# Reading a minibinder interface on a DUF3305 protein

A phenylalanine sits on a strand of our target, a DUF3305 domain-containing protein from Bradyrhizobium, with leucines, glycines and several charged residues around it. Facing this site is a helical minibinder of 70 residues.

Target sequence: MISTALAHIPIGVVVERRKARSAWADTLWRPVLVFGGRPAANAWTRLGGGEDQSLFYAGEAIIELHRTEANNYRDNLLSGRPSVWVNMRPTASEPPYELRAATVDPAEGEAFTDAASNLVEAVSMPSEVAEILRGFVAEHYVERPFVKRARSQQSTISRNWTHGDAGE

Starting binder sequence: PSEEERRRAKRRALAIVYQLIQQLFERDADDPDIVETVRDAFRTFGKLFNLSEEEVERLLERARRAYEAQ

Predicted complex (target, then binder):
């Protein structure tokens, strides 16, 4: 499928590694932060910490913005905690995860959890990303009519062949 | 780098450190290892954003004070 994204926001992701103190004794990974821009660092550069807790720069992701999802972006911005969902796919090696995607669309973020083994987390949206997202919403958001039961048939619009029938 | 680029880098660094404090301290606010983890990460980010060590320490203290005030 060809991407129809109107905008792309590069971001970096920081992940925390913790050694569990429970009887399980497993290493736990969690995305903790997203920031705007691209540092001059390789993916999985260690940022700091000790044996029990450390932070890594997991790499860059691109947030794609689509006109059709502007309502979802607005809902995110108006929530009590505007968020970025980060999706990390497990690997068979080191590092144990691969940064797969990041989104500001809460519906897409929820769908990330369909892959039960993936590491999915909502982290706070950086102000730089929020500013870009607000501009995108202001340009592309269309307020829906309040009267829901007066909507016409949606199939009527889809029956119009916009590829060849645009009245050229 | 221009003055505007330096100013943007400082804003990014401050936002990063504040978010790290919020994310990590909410779980383990009294754990000294978390304090050192945040400091280490911020110093590394400071280097990546071309901030001096003095600027890094000043921004870290501002972020800590802001967190403690809430």

The phenylalanine is target F35, and binder helices 1 and 2 both reach it. Every structure and change in binding described here is computed, not measured. Each round makes one or more replacements in the incumbent, the best design so far.

## Helix 1 and the strand at target L33

Round 1 combines L20V and R27K. Binder L20 rests on target L33 and L55, while binder R27 forms a salt bridge with target E16, close to the like charges of target R18 and R30. The predicted effect on binding is a large impairment. The variant cannot be placed reliably on the target. Valine may be too short to reach the leucines, but neither replacement is tested alone.

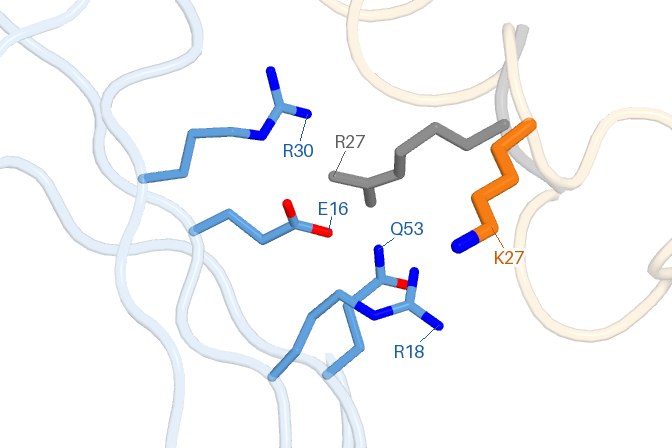
R27K laid onto the earlier design's pose near target E16, R18, R30 and Q53, with the old side chain gray, the new one orange and target residues blue. Throughout, dashed lines are the polar contacts of just the one model drawn; a bond that most other predictions lack is treated as absent in the text.

Round 2 makes Q19F, replacing a glutamine that lies against target L33. With Q19F in place, the target is predicted to be engaged far worse than by the incumbent. No dependable binding geometry emerges, so contacts cannot explain the loss. Having a leucine nearby is evidently too little reason to expect an aromatic ring to fit.

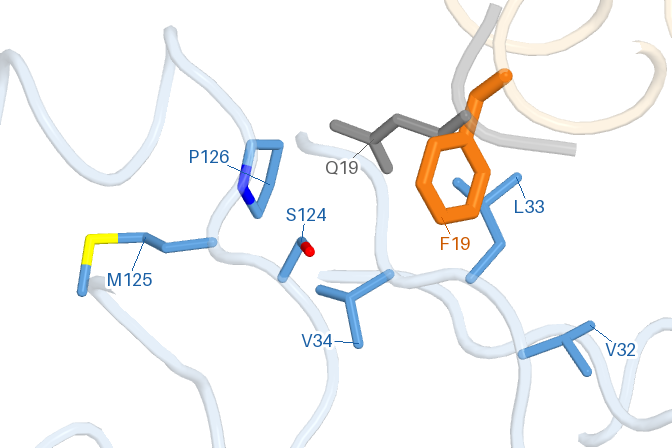
Q19F beside target V32, L33, V34 and P126.

Round 3 tries L20Y, at the leucine touching target L33 and L55. Introduced into the incumbent, it produces a large loss in computed binding. Its placement is uncertain, but tyrosine may bring too much bulk and polarity to this nonpolar patch. Together with the valine variant, this suggests a preference for leucine's size and shape.

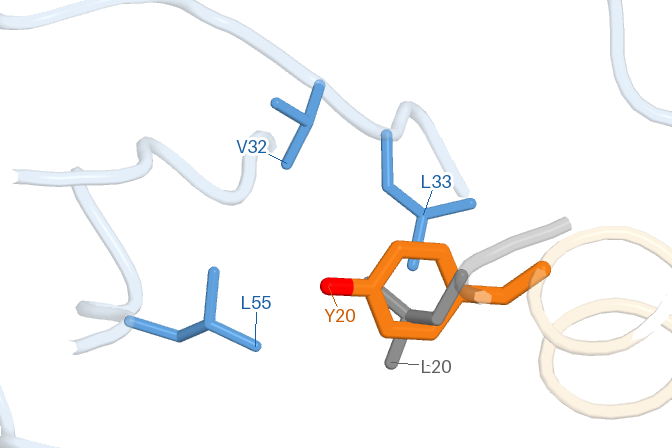
L20Y beside target V32, L33 and L55.

Round 4 makes I16N, where the isoleucine covers target L33 and F35. The replacement reduces predicted affinity, and the complex is too uncertain to supply new contacts. A plausible reason is that an amide gives up favorable interactions with water when pressed against nonpolar side chains.

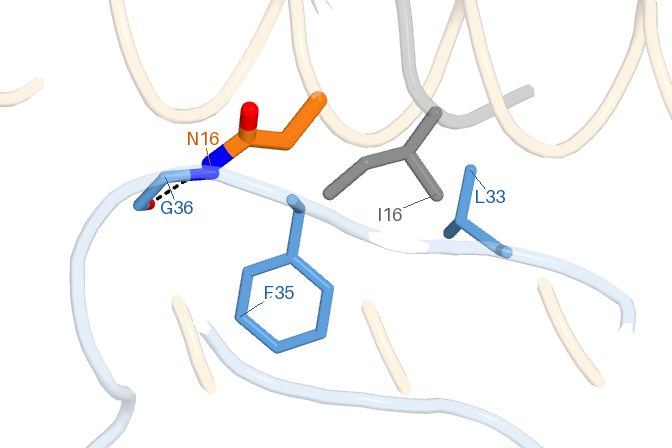
I16N beside target L33, F35 and G36.

Round 5 pairs I16A with I34F. Binder I16 touches target L33 and F35, and binder I34, on helix 2, touches target Q53. If both replacements are made, the binder is expected to bind worse. Again there is no trustworthy placement. Alanine probably covers too little of the nonpolar strand, although the added phenylalanine may share responsibility.

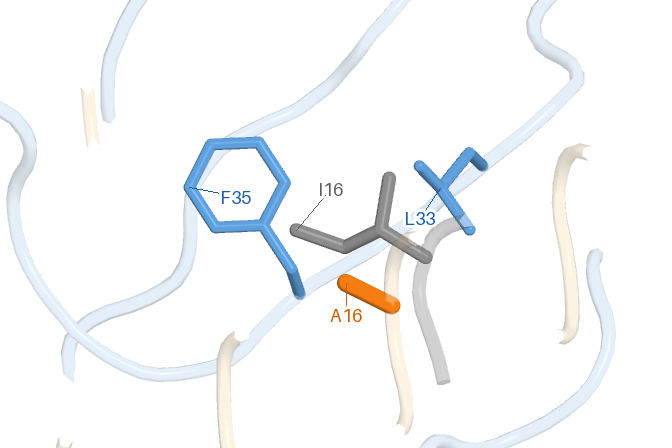
I16A beside target L33 and F35.

## Around target Q53 and S127

Round 6 makes I34Q, changing only the isoleucine that meets target Q53. This variant is about the same as the incumbent in predicted binding. Glutamine leans on the same target residue, suggesting that this contact does not require a hydrophobic side chain. The starting design remains the incumbent.

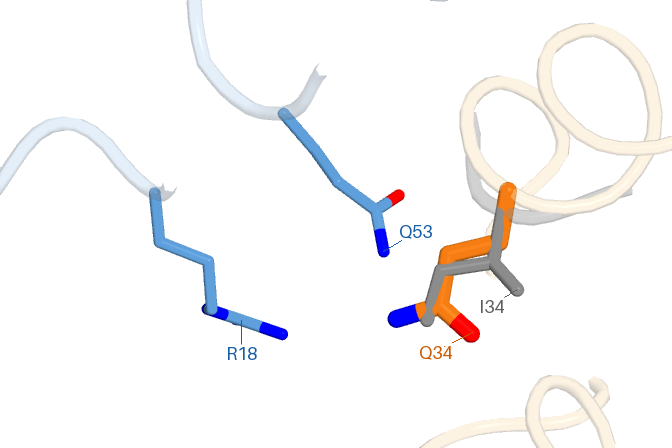
I34Q beside target R18 and Q53.

Round 7 combines D28Y and A41Y. Binder D28 forms a salt bridge with target R18, while binder A41 only grazes target L47 and L55. The prediction is an improvement, and the variant becomes the incumbent.

Binder Y28 hydrogen-bonds to target E16 and Q53. Binder Y41 lies over target G48, G49 and L55 and also hydrogen-bonds to target Q53. Glycines leave backbone exposed for a flat ring to cover, which may help, though neither tyrosine can be credited alone. The binder also shifts: its Q19 leaves target L33 for P126 and S127, its L20 gains target F35, its I16 loses target L33, and its R12 loses a hydrogen bond to the backbone of target G36.

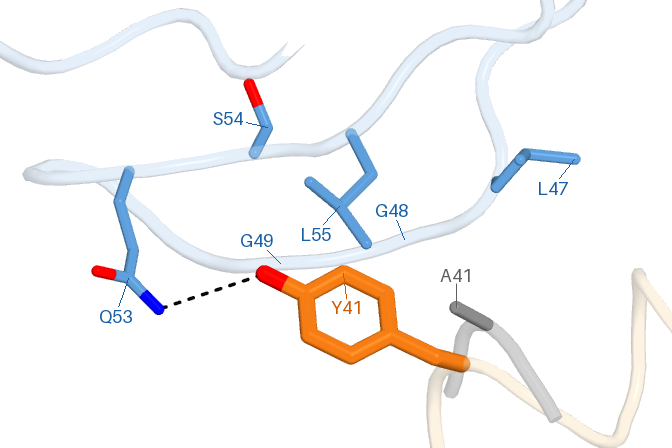
A41Y beside target G48, G49, Q53 and L55.

Round 8 makes Q19E. The glutamine now touches target P126 and hydrogen-bonds to target E128 and the backbone of target S127. With Q19E in place, modelled binding is better than the incumbent's, and the replacement is carried forward. Glutamate nestles against target P126 and S127, hydrogen-bonding to both the backbone and side chain of the serine. A carboxylate is a strong acceptor, which probably suits these donors despite the nearby negative charge of target E128.

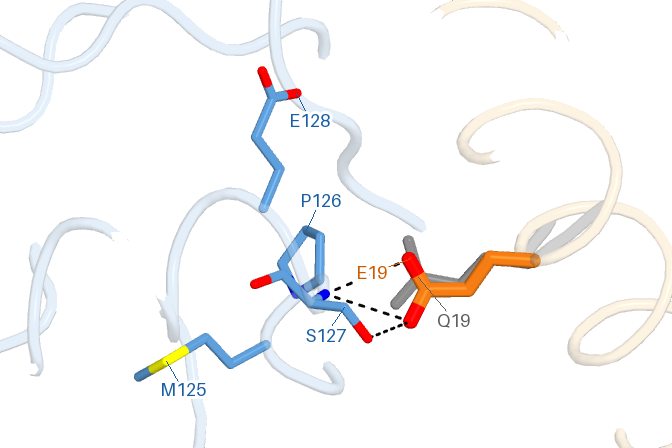
Q19E beside target M125, P126, S127 and E128.

## The flanks at target E128 and E16

Round 9 pairs I16H with D40T. Binder I16 rests on target F35, and binder D40 hydrogen-bonds to the backbone of target G49. Introduced together, they produce a large loss in predicted binding. Histidine trades the phenylalanine contact for a hydrogen bond to target E128, and threonine scarcely reaches the target. Binder Y28 also loses its bond to target Q53. Either replacement could be costly, but the result fits a need for nonpolar contact at binder position 16.

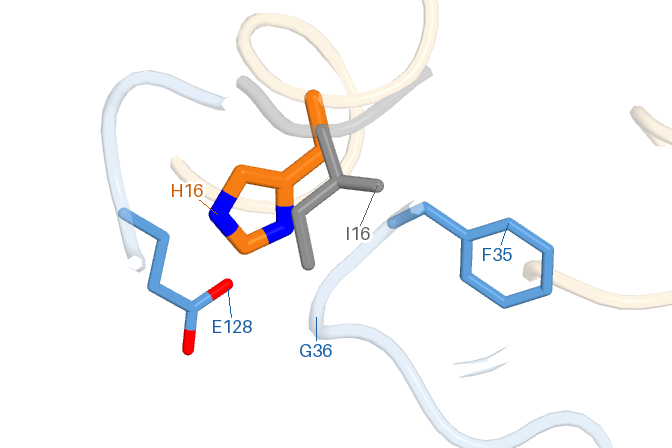
I16H beside target F35, G36 and E128.

Round 10 makes R12H, replacing an arginine that lies along target E128 and forms a salt bridge with it. The replacement is roughly neutral for predicted affinity, so the incumbent stays. Histidine still touches that glutamate and hydrogen-bonds to it, suggesting that the salt bridge itself is dispensable.

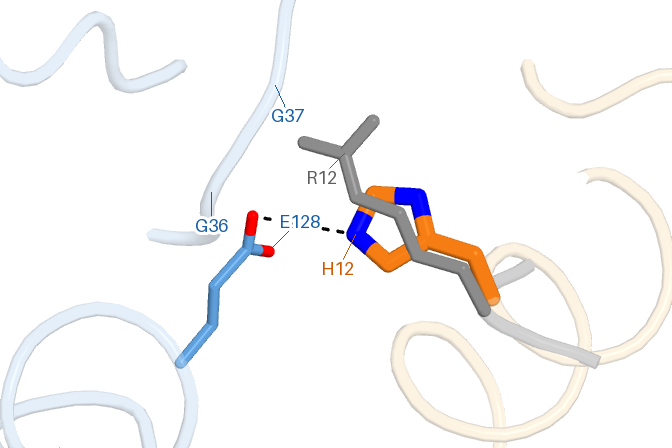
R12H beside target G36, G37 and E128.

Round 11 combines Y28E and L48G. Binder Y28 hydrogen-bonds to target E16 and Q53, while binder L48 sits against the target loop at P39 and A41. If both are made, binding is expected to worsen. Glutamate only brushes target Q53, glycine makes a backbone-to-backbone hydrogen bond with target A40, and binder Y41 loses touch with target G49. The new bond apparently cannot repay the lost side-chain contacts.

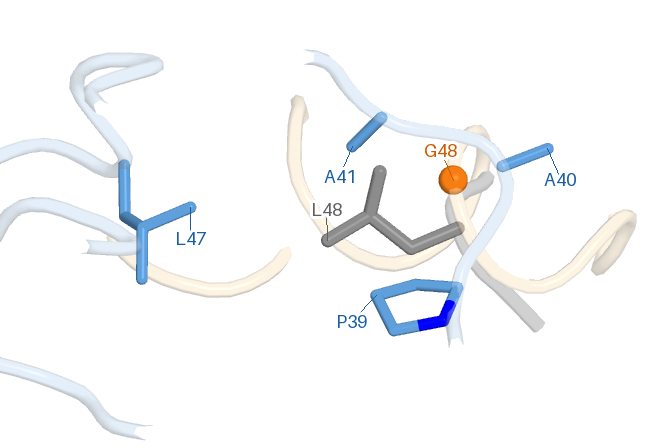
L48G beside target P39, A40, A41 and L47.

Round 12 pairs L24H with Y28L. Binder L24 touches target L33, and binder Y28 bonds to target E16 and Q53. The variant is a weaker predicted binder than the incumbent. Histidine hardly meets target E16, and leucine finds no lasting partner. The binder shifts, regaining some starting contacts while its E19 loses target P126 and the S127 backbone. Both variants that remove binder Y28 fare worse, which suggests that it matters, though each carries a second replacement.

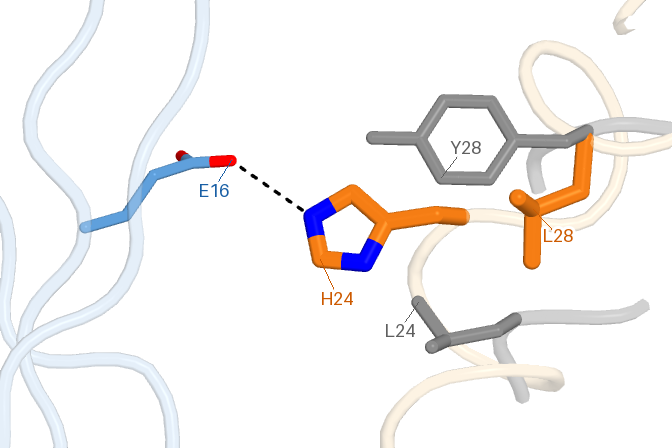
Y28L and L24H near target E16, with the old binder laid onto the new pose.

Round 13 tries R12Y, at the arginine paired with target E128. The computed result is an impairment. Tyrosine makes no stable target contact, binder Y28 loses its bond to target Q53, and binder Y41 loses a contact with target L47. Perhaps the bulky ring disturbs the wider fit, but the contacts do not settle the cause.

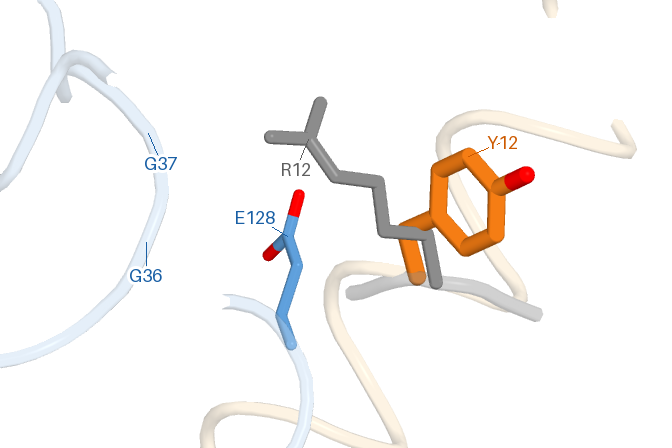
R12Y beside target G36, G37 and E128.

## Helix 2 near target L47, and its neighbor helix 1

Round 14 combines T44G and F45L. Binder T44 touches target L47, and binder F45 touches target V14, F35 and L47. With both in place, the target is predicted to be engaged better, and this variant becomes the incumbent. Both new residues merely skim target L47. Elsewhere, binder Y41 gains target S54 and binder L48 gains target Y57, while some contacts lapse, including the bond from binder Y28 to target Q53. Smaller residues may let their neighbors settle against the target, though the separate effects are unknown.

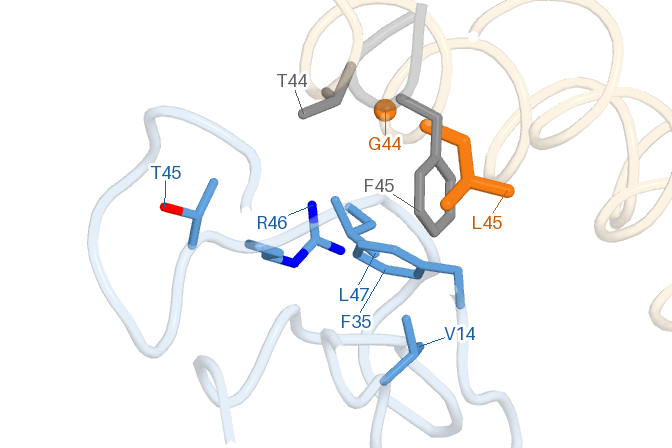
F45L and T44G beside target V14, F35 and L47.

Round 15 pairs I16W with G44S. Binder I16 contacts target F35, and binder G44 is just within reach of target L47. In the incumbent, the pair produces a large loss in modelled binding. Tryptophan lies against target G36, G37 and E128, hydrogen-bonding to the last, while serine touches target L47 and bonds to its backbone. Like histidine, tryptophan abandons target F35, a plausible cause, although serine may also undo a close fit.

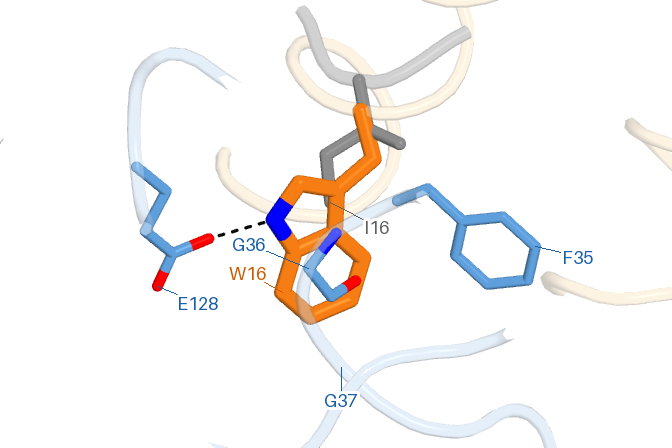
I16W beside target F35, G36, G37 and E128.

Round 16 makes F42A, at a helix 2 position with no persistent target contact. The replacement enhances predicted affinity and is carried forward. Alanine has no persistent contact either, so the interface contacts do not explain the gain. An effect on how the binder's own helices fit together is possible.

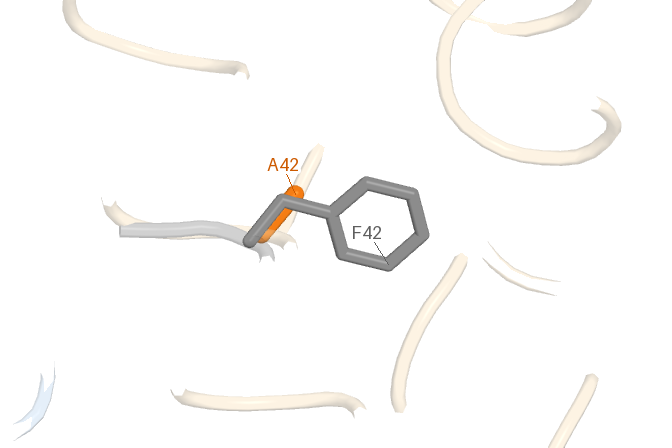
F42A, with no target residue close enough to be drawn.

Round 17 combines R12T and R27Q. Binder R12 forms a salt bridge with target E128, while binder R27 forms one with target E16 and touches target V32. If both are made, the binder is expected to bind about equally well, and the incumbent stays. Threonine has no regular partner, glutamine keeps the contact with target V32, and binder E19 now sits near the like charge of target E128. The salt bridges may contribute little, or relief from repulsion by target R18 and R30 may offset their loss.

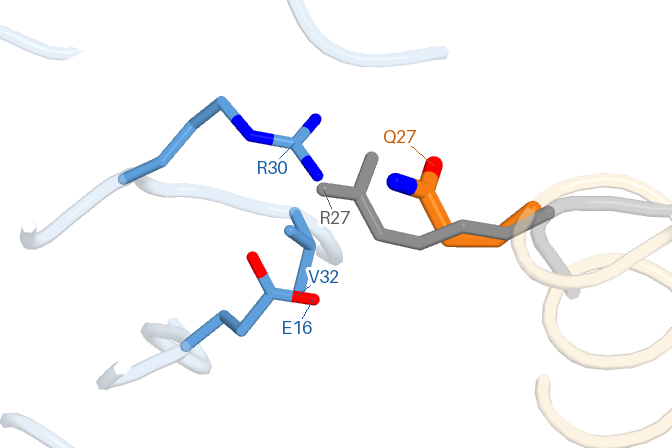
R27Q beside target E16, R30 and V32.

## The whole interface

The best design comes from round 16 and carries Q19E, D28Y, A41Y, F42A, T44G and F45L. Its predicted binding is far better than that of the start, and its interface is modelled with confidence.

Final binder sequence: PSEEERRRAKRRALAIVYELIQQLFERYADDPDIVETVRDYARGLGKLFNLSEEEVERLLERARRAYEAQ

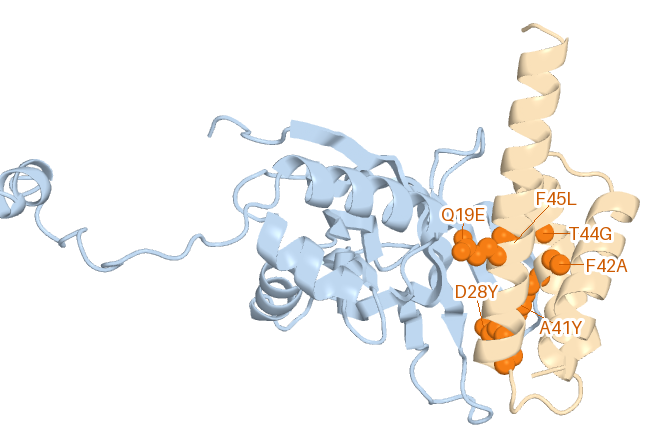
The final complex, with the target pale blue, the binder pale orange and side chains that differ from the start as orange spheres.

The predictions favor a nonpolar center over target L33 and F35, with medium-sized aliphatic side chains at binder positions 16 and 20. Binder L24, L48 and F49 extend that surface. Around it, they favor glutamate at binder position 19 to accept hydrogen bonds from target S127, and tyrosines at binder positions 28 and 41, introduced together, to reach target E16, Q53 and the glycines G48 and G49. On helix 2 they favor less bulk, with alanine at 42 and the combination of glycine at 44 and leucine at 45.

The salt bridges from binder R12 and R27 appear negotiable. The predictions disfavor tyrosine at binder positions 12 and 20, phenylalanine at 19 and asparagine at 16. Paired replacements also caution against shrinking binder I16 or L20, removing binder Y28, or trading the contact between binder I16 and target F35 for a hydrogen bond.